Mutations in an antibody Fv directed at a Paenibacillus phage ABA sandwich domain protein

A loop phenylalanine, set among glutamates and near two tryptophans, marks the site studied on this phage ABA sandwich domain-containing protein from Paenibacillus. All structures and binding effects described here come from computational prediction, not measurement.

Target: MVKDMTDQQLNRWLAEYMGYTISEYKNKWGWLMCPNGDNVHESLFPLDELWGFVPDYCTDPAASLEVQAAAVAENYEEYVYNLNGVIYKEYECMTFKVISAMLTATPRQRAEAAYMTLSIRE

Starting Fv: VH: EVKLVESGGGLVKLGGSLKLSCAASGFTIGLNIMSWVRQTPEKRLELVAAILLNGDTTYYPDTVKGLFTISRDNAKNTLYLQMSRLKSEDTALYYCTRLIIDVLVRRTDLYWGQGTSVTVSS VL: DIVLTQSTSSLSASLGDRVTITCRASQDILNVLSWYQQRPDGTVKLLIYYASRLASGVPSRFSGSGSGTDYSLTITNLEQEDIATYFCQQNLFALQPTFGGGTKLEIK

Predicted structure:
Amino acid sequence: MVKDMTDQQLNRWLAEYMGYTISEYKNKWGWLMCPNGDNVHESLFPLDELWGFVPDYCTDPAASLEVQAAAVAENYEEYVYNLNGVIYKEYECMTFKVISAMLTATPRQRAEAAYMTLSIRE
Amino acid sequence: EVKLVESGGGLVKLGGSLKLSCAASGFTIGLNIMSWVRQTPEKRLELVAAILLNGDTTYYPDTVKGLFTISRDNAKNTLYLQMSRLKSEDTALYYCTRLIIDVLVRRTDLYWGQGTSVTVSS
Amino acid sequence: DIVLTQSTSSLSASLGDRVTITCRASQDILNVLSWYQQRPDGTVKLLIYYASRLASGVPSRFSGSGSGTDYSLTITNLEQEDIATYFCQQNLFALQPTFGGGTKLEIK
């Protein structure tokens, strides 16, 4: 269940969906690569540390809005349904108060709802 | 304001032990890759320990592996270097350093403290 | 281990001069090279990163160049405050940085 995922697990899954990849230089060392093919960083790191450099969708407001945009573009009805459930634990009727809570959702809440929306295709 | 303040240096006998401290302010030590770099009397600089983001992963060059231990206390925002079985070659100025990674401008470089002096005498 | 060699350990120059300090790597380091200034009191300040990019707050009379194995730091219009030791650092493998031996700059 997404609520049991760590920030690191959720950030990695969303980053992979957004197109982040690893480019291995030598055995055990590599770069994290942006979706556009540019290096995220210039230095090489051990492969098992690279996913720590992905955007922090769970705490950074700007990053969380990027994955919200991706989820909305894929299925806006599903995203809104999932975000409602993340904020309130169970679906709440769409009042102006509920809508206001969605507009001020935390980064973690946006990331969870985006995961629930985007992972459905799998 | 970012600051790194080292302490705990001094005179120590051959074979002795010493624990260095580095108090950090202006940033969270547990969210950063931290290291110790020493400068010998001959002015050579060398890394002697590093601790990665997750804190479970540490790195030591062969010259001090099994002799030095890097650690941190996140509650005190403090980095440590435990040194054991000290040799004359360990006489140096020890700097606490923070690896600066700025993904927007793609830089990777070190922020340095002011250093603490260790002298190993017979 | 990647060895960085600064062939000049000490350099003497006059105010207003142009000086160039070199750093040679034992292998290609893909421009992942920084230049630092160490003042006589031991404080260390970043000047140049990624071989040629000027750090924030550093005067434009400092510049870096090079690629592959050959890198240099150039200081123009030398000022009294530039008395320091300058060293290069490669950070291609983040956990295995190595440093040049340093070049001590003296005025006169």
């Amino acid at each position: 269940m997404v609520k049991d995922m760590t920030d690191q697990q959720l950030n990695r899954w969303l980053a992979e969906y957004m197109g982040y990849t690893i480019s291995e230089y030598k055995n055990k060392w590599g770069w994290l690569m942006c979706p556009n093919g540019d290096n995220v960083h210039e230095s090489l790191f051990p492969l098992d540390e690279l996913w720590g450099f992905v955007p922090d969708y769970c705490t950074d407001p700007a990053a969380s809005l990027e994955v919200q945009a991706a989820a909305v573009a894929e299925n806006y009805e599903e995203y809104v349904y999932n975000l409602n459930g993340v904020i309130y634990k169970e679906y709440e009727c769409m009042t102006f108060k509920v809508i206001s809570a969605m507009l001020t959702a935390t980064p973690r809440q946006r990331a969870e709802a985006a995961y629930m929306t985007l992972s459905i295709r799998e | 304001e970012v600051k790194l303040v080292e302490s705990g240096g001094g005179l120590v006998k051959l074979g002795g032990s010493l624990k260095l401290s580095c108090a950090a302010s202006g940033f969270t030590i547990g969210l950063n890759i931290m290291s110790w770099v020493r400068q010998t009397p001959e002015k050579r600089l060398e890394l002697v320990a590093a601790i990665l983001l997750n804190g479970d992963t540490t790195y030591y060059p062969d010259t001090v592996k099994g002799l030095f231990t890097i650690s941190r206390d996140n509650a005190k925002n403090t980095l440590y270097l435990q040194m054991s079985r000290l040799k004359s070659e360990d006489t140096a100025l020890y700097y606490c350093t923070r690896l600066i990674i700025d993904v927007l401008v793609r830089r990777t470089d070190l922020y340095w403290g002011q250093g603490t002096s260790v002298t190993v005498s017979s | 281990d990647i060895v960085l060699t600064q062939s000049t350990s000490s350099l003497s120059a006059s105010l207003g001069d142009r000086v160039t300090i070199t750093c040679r790597a034992s292998q290609d380091i893909l421009n992942v090279l920084s230049w630092y200034q160490q003042r006589p009191d031991g404080t260390v300040k970043l000047l140049i990163y990624y071989a040629s990019r000027l750090a924030s707050g550093v005067p434009s009379r400092f510049s870096g160049s090079g690629s592959g194995t050959d890198y240099s730091l150039t200081i123009t219009n030398l000022e009294q405050e530039d008395i320091a030791t300058y060293f290069c650092q490669q950070n291609l493998f983040a956990l295995q940085p190595t440093f040049g031996g340093g070049t001590k700059l003296e005025i006169k």

Binder residues are labelled HC (heavy chain) or LC (light chain) and numbered sequentially along each chain; unlabelled residues belong to the target. Each design is built on and compared with the reference, the best design so far.

In the starting reference, HC Ile33, HC Leu99, HC Ile101 and LC Ala94 gather around Phe45. CDR-L3 hydrogen-bonds to the loop at Ser43 and Leu44, while CDR-H2 meets the helix residue Glu49.

The first design combines HC Asn54 to Lys, HC Val103 to Ile, LC Leu92 to Phe and LC Ala94 to Met, and computed binding goes down. No reliable binding arrangement emerges. The original HC residues hydrogen-bond to Glu49 and touch Val40, respectively, and both LC residues pair with the Leu44 backbone. Larger side chains may crowd that pairing, but no mutation is isolated.

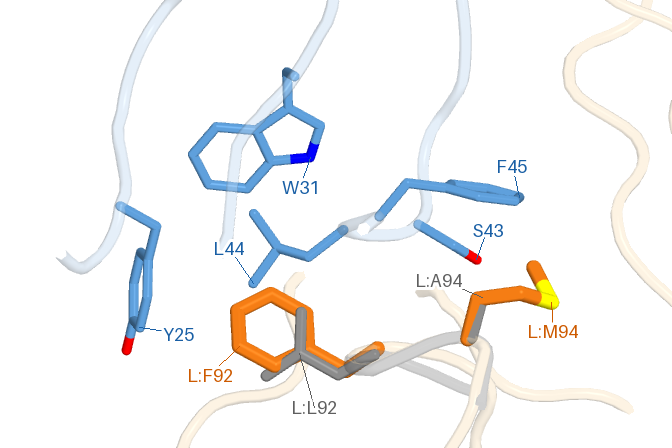
LC Ala94 to Met and LC Leu92 to Phe near Leu44 and Phe45, with old side chains gray, new ones orange and target residues blue. These views use one predicted model apiece and draw its polar contacts as dashes; the text counts only contacts that most of the models share.

With HC Leu99 to Val and HC Arg106 to Lys, computed binding holds about level, and the reference stays. The shorter valine no longer reaches Phe45. The lysine lies against Glu42 without arginine's salt bridge, but LC Arg53 forms one instead, possibly compensating.

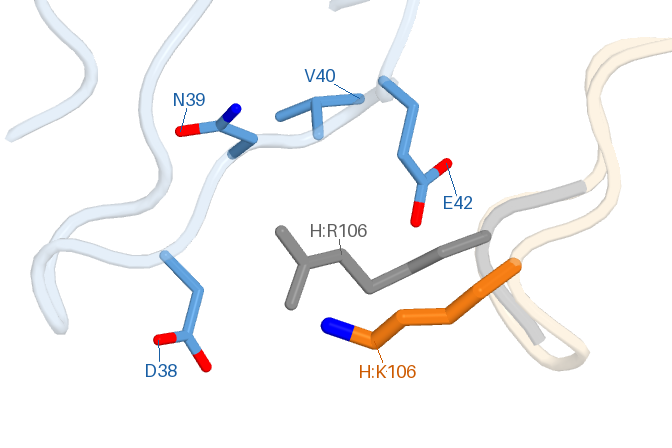
HC Arg106 to Lys with Asn39, Val40 and Glu42.

HC Leu52 to Phe, LC Leu30 to Phe, LC Tyr50 to Leu and LC Ala94 to Gln together send computed binding down. The replaced residues contact Glu49, Trp31, Glu42 and the Leu44–Phe45 stretch, respectively. The new complex is too uncertain to show which change matters.

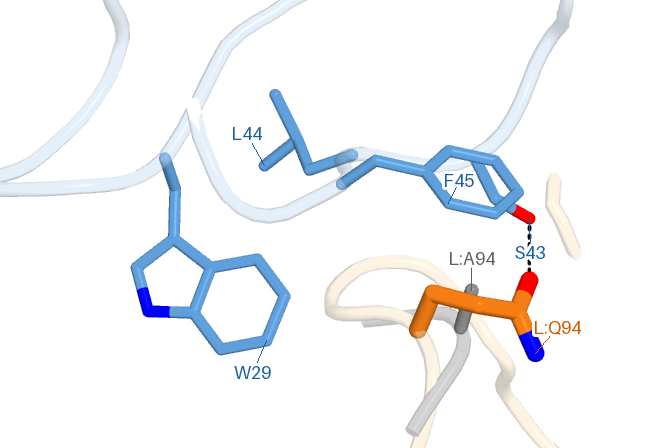
LC Ala94 to Gln with Trp29, Leu44 and Phe45.

LC Leu30 to Thr is tested alone, and computed binding goes down. The CDR-L1 leucine rests against Trp31 on a target strand, whereas the mutant has no dependable placement. Leucine's nonpolar reach and shape probably suit the indole ring better than a short, polar threonine does.

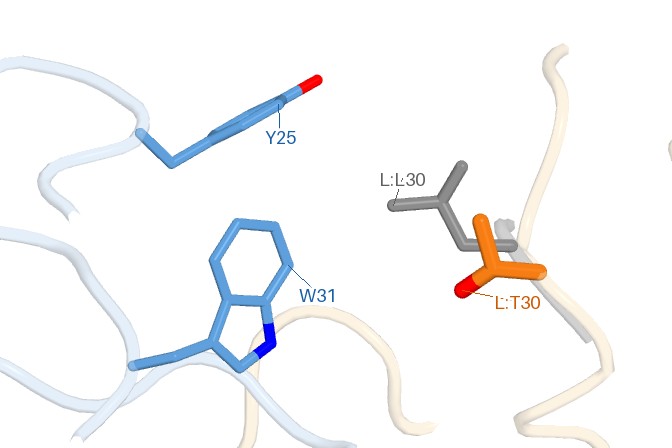
LC Leu30 to Thr with Tyr25 and Trp31.

Pairing HC Leu52 to Lys with HC Arg106 to Tyr leaves computed binding essentially unchanged, so neither is kept. The lysine turns a packing contact with Glu49 into a salt bridge. The tyrosine gives up the bridge to Glu42 but spreads over Asp38, Asn39, Val40 and Glu42, hydrogen-bonding to the Asn39 backbone. Losses elsewhere may offset these gains: HC Leu99 leaves Phe45, HC Ile101 leaves Phe53 and LC Leu95 leaves Trp29.

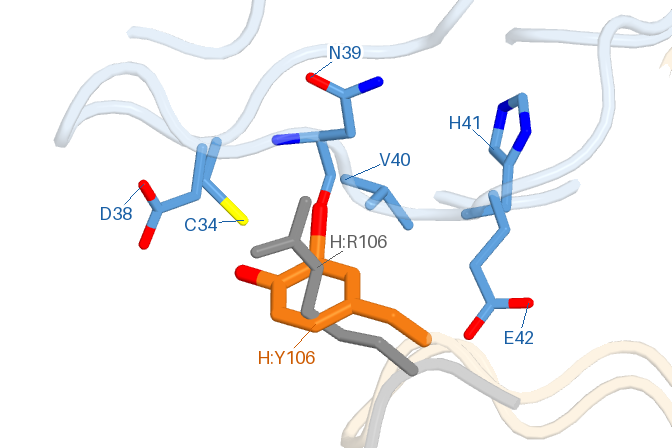
HC Arg106 to Tyr with Asp38, Asn39, Val40 and Glu42.

The next design carries HC Leu52 to Phe, LC Tyr50 to Ile, LC Leu92 to Asn and LC Gln96 to Asp. Computed binding goes down, and the Fv cannot be placed with confidence. Asparagine removes a nonpolar partner of Leu44, and aspartate adds negative charge near an already acidic site. Either could contribute, as could the changes facing Glu49 and Glu42.

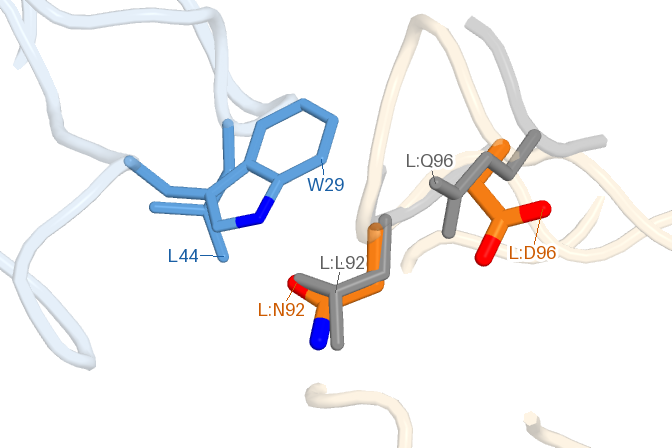
LC Leu92 to Asn and LC Gln96 to Asp with Trp29 and Leu44.

For LC Leu92 to Tyr with LC Gln96 to Phe, computed binding also goes down. The leucine fits against Leu44, while the glutamine only grazes Trp29. Two added rings may distort CDR-L3, although the prediction is too unsettled to confirm this.

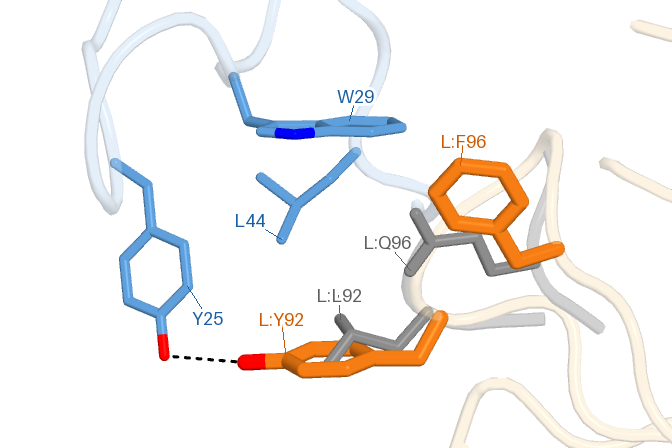
LC Leu92 to Tyr and LC Gln96 to Phe with Tyr25, Trp29 and Leu44.

LC Val32 to Gly and LC Ala94 to Ser bring computed binding down, with no trustworthy model of the complex. Glycine removes the side chain that lies against Glu42, and serine puts a hydroxyl where a methyl meets Phe45. Lost nonpolar contact is a plausible cause.

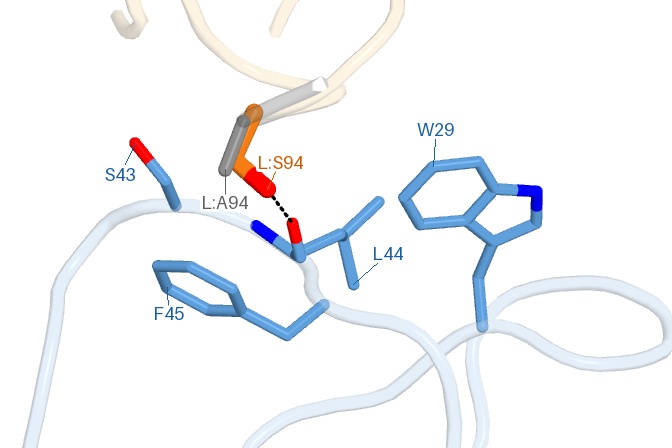
LC Ala94 to Ser with Ser43, Leu44 and Phe45.

When HC Thr57 to Arg, HC Arg106 to Asn, LC Phe93 to Ile and LC Ala94 to Ser are combined, computed binding goes down. The original residues supply a hydrogen bond to Glu49, the Glu42 salt bridge, packing against Tyr25, Trp29 and Leu44, and the pairing with the Leu44 backbone. Without a credible new structure, the loss cannot be apportioned.

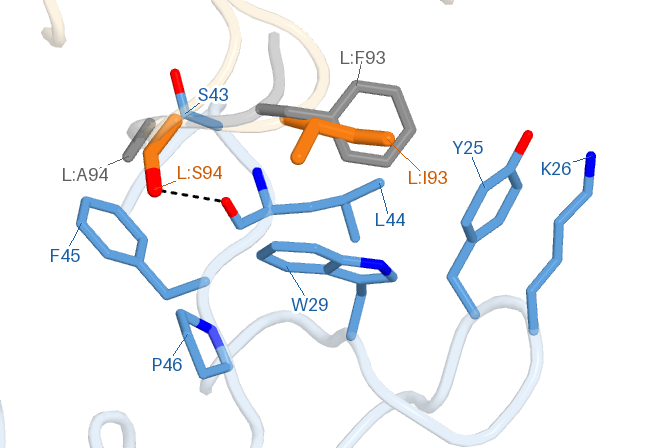
LC Ala94 to Ser and LC Phe93 to Ile with Tyr25, Trp29, Leu44 and Phe45.

With HC Leu104 to Lys alone, computed binding goes up, and this design becomes the reference. Neither side chain at this CDR-H3 position touches the target consistently, so contacts do not explain the gain. Lysine may suit a solvent-facing position or be attracted to the acidic site from a distance.

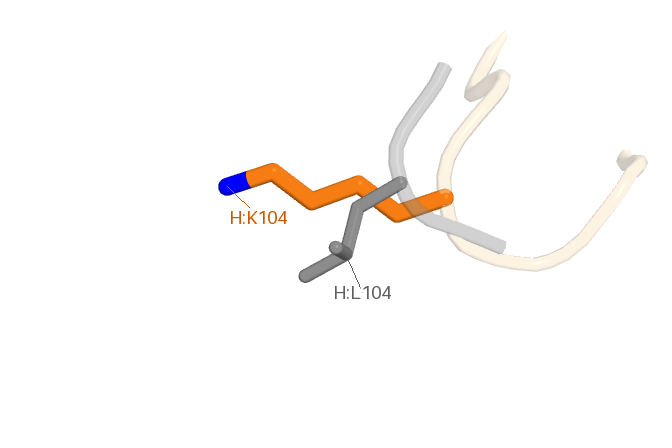
HC Leu104 to Lys, with no target residue close enough to be drawn.

HC Leu52 to Ser, HC Asn54 to Ser, HC Val103 to Leu and HC Thr108 to Ile follow. Computed binding goes up, and all four enter the reference. Both serines hydrogen-bond to Glu49, and HC Thr57 lets go of it. In the preceding reference, the leucine only packed there and the asparagine had drifted to brush Gln8. Small hydroxyl donors plausibly suit this carboxylate.

In CDR-H3, HC Leu103 reaches Phe53 as well as Val40, and HC Ile108 settles against Ser43 and Phe45, where threonine had only skimmed the loop. HC Arg106 adds a hydrogen bond to the Asn39 backbone, and LC Arg53 forms a salt bridge with Glu42. The credit belongs to the set as a whole.

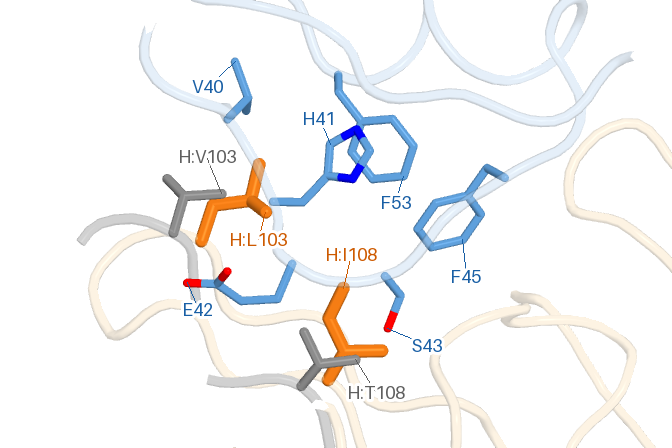
HC Thr108 to Ile and HC Val103 to Leu with Val40, Ser43, Phe45 and Phe53.

On introducing HC Ser52 to Asn, HC Arg106 to Tyr, LC Leu30 to Glu and LC Phe93 to Ile, computed binding goes down sharply. No convincing complex is obtained. The set alters partners of Glu49, Glu42, Trp31 and Trp29 at once. A carboxylate in place of the leucine beside Trp31 is one suspect, given the earlier threonine result.

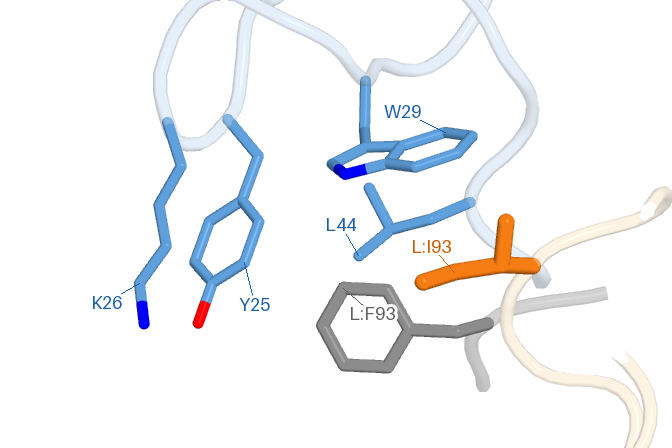
LC Phe93 to Ile with Tyr25, Trp29 and Leu44.

HC Ile33 to Val with LC Phe93 to Ile makes computed binding go up, giving a new reference. The valine still touches Phe45, and the isoleucine keeps Trp29 and Leu44 while releasing Tyr25. HC Leu53 now packs against Phe45, Glu49 and Phe53, suggesting that the smaller side chains let CDR-H2 sit closer. This apparently outweighs the lost contacts of HC Ile108 with Phe45, LC Arg53 with Glu42 and LC Gln96 with Trp29. The same LC isoleucine appeared in earlier unsuccessful designs, so those losses may stem from its companions.

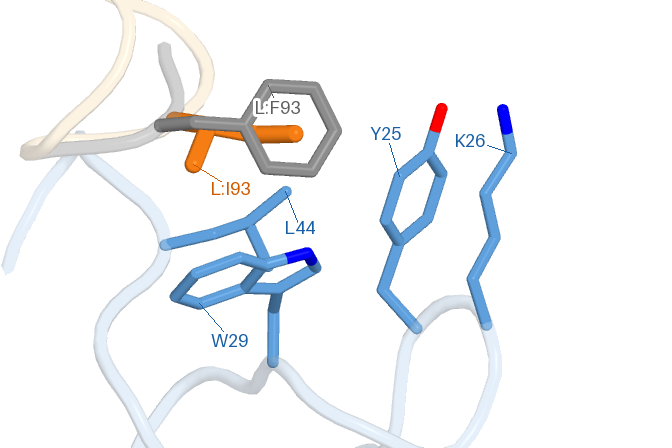
LC Phe93 to Ile with Tyr25, Lys26, Trp29 and Leu44.

Under HC Asp56 to Ser, HC Ile108 to Phe, LC Val32 to Asn and LC Leu95 to Tyr, computed binding goes down. Much looks favorable: serine removes a like charge near Asp48, phenylalanine contacts His41, Glu42 and Phe45, and tyrosine meets Phe45 and Pro46 while hydrogen-bonding to Glu49. Glu42 also gains bonds from LC Tyr50 and LC Arg53. However, asparagine makes only glancing contact with Glu42, HC Val33 leaves Phe45, and HC Leu53 packing and the HC Ser54 backbone bond at Glu49 disappear. The new rings may displace more useful contacts than they create.

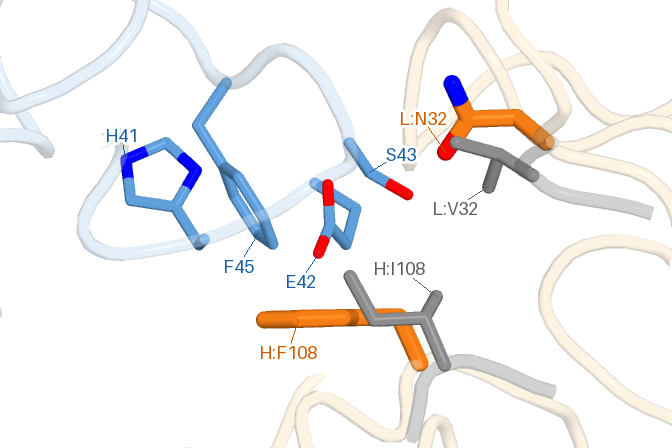
HC Ile108 to Phe and LC Val32 to Asn with His41, Glu42, Ser43 and Phe45.

HC Ser52 to Ala, HC Leu53 to Tyr, LC Leu30 to Pro and LC Ala94 to Val drive computed binding far down. Alanine cannot supply the hydroxyl bond to Glu49, tyrosine stays on Glu49 but abandons Phe45 and Phe53, and proline touches Glu42 instead of Trp31. The valine preserves the Leu44 backbone pairing, yet HC Val33 and HC Leu99 both lose Phe45. New contacts from HC Leu103, HC Ile108 and LC Tyr50 appear insufficient to compensate.

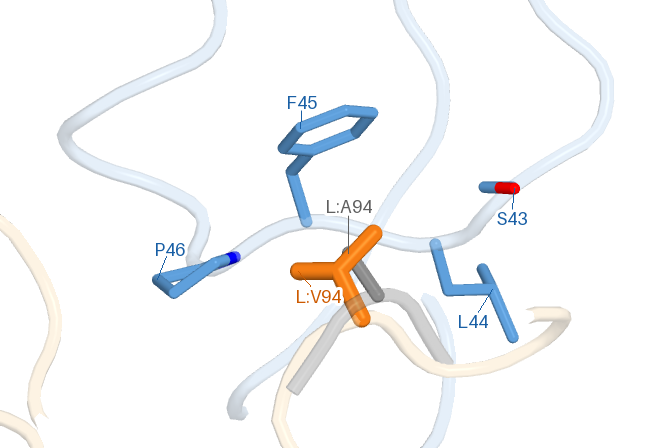
LC Ala94 to Val with Ser43, Leu44, Phe45 and Pro46.

After HC Leu53 to Ile, computed binding barely moves, and the reference is retained. Isoleucine keeps the Phe45 contact and the backbone hydrogen bond to Glu49, but no longer packs against Glu49 or Phe53, while HC Thr57 picks up Trp29. The retained interactions may be the more important ones here.

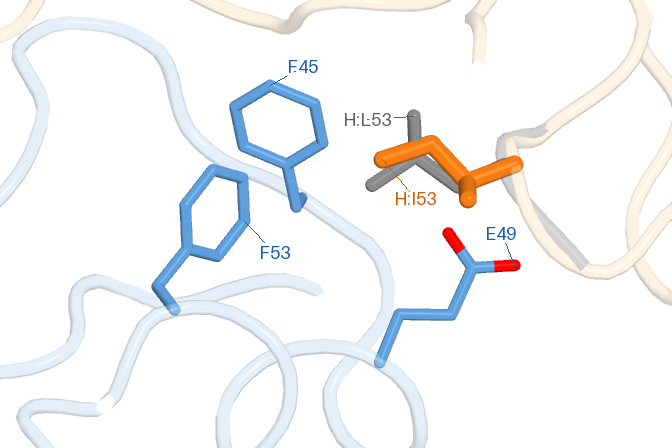
HC Leu53 to Ile with Phe45, Glu49 and Phe53.

The best design overall carries HC Ile33 to Val, HC Leu52 to Ser, HC Asn54 to Ser, HC Val103 to Leu, HC Leu104 to Lys, HC Thr108 to Ile and LC Phe93 to Ile. Its computed binding is far above that of the starting Fv, although the predicted interface is only moderately confident.

Final Fv: VH: EVKLVESGGGLVKLGGSLKLSCAASGFTIGLNVMSWVRQTPEKRLELVAAISLSGDTTYYPDTVKGLFTISRDNAKNTLYLQMSRLKSEDTALYYCTRLIIDLKVRRIDLYWGQGTSVTVSS VL: DIVLTQSTSSLSASLGDRVTITCRASQDILNVLSWYQQRPDGTVKLLIYYASRLASGVPSRFSGSGSGTDYSLTITNLEQEDIATYFCQQNLIALQPTFGGGTKLEIK

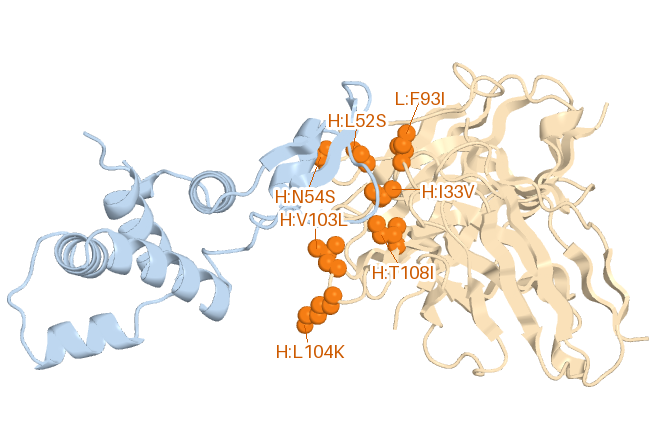
The whole final complex, with the target pale blue, the binder pale orange and side chains that differ from the start as orange spheres.

The predictions favor an aliphatic cradle for Phe45, formed by HC Val33, HC Leu53 (or isoleucine), HC Leu99, HC Ile101 and LC Ala94. They favor small hydrogen-bond donors for Glu49, as in HC Ser52 and HC Ser54, and an intact CDR-L3 pairing with Ser43 and Leu44 through LC Asn91, LC Leu92 and LC Ala94. Nonpolar side chains suit the periphery: LC Leu30 at Trp31, LC Ile93 at Trp29 and HC Leu103 at Val40. Glu42 is served by packing from LC Val32, LC Tyr50 and HC Ile108 and by a salt bridge from HC Arg106, which appears replaceable. Lysine is preferred to leucine at HC position 104, despite making no steady contact.

The clearest change to avoid is threonine in place of LC Leu30. Replacing LC Val32, LC Tyr50, LC Leu92 or LC Ala94 accompanies lower computed binding in every case, though always alongside other mutations. Added aromatic bulk deserves similar caution, particularly where it coincides with lost contacts at Phe45 and Glu49.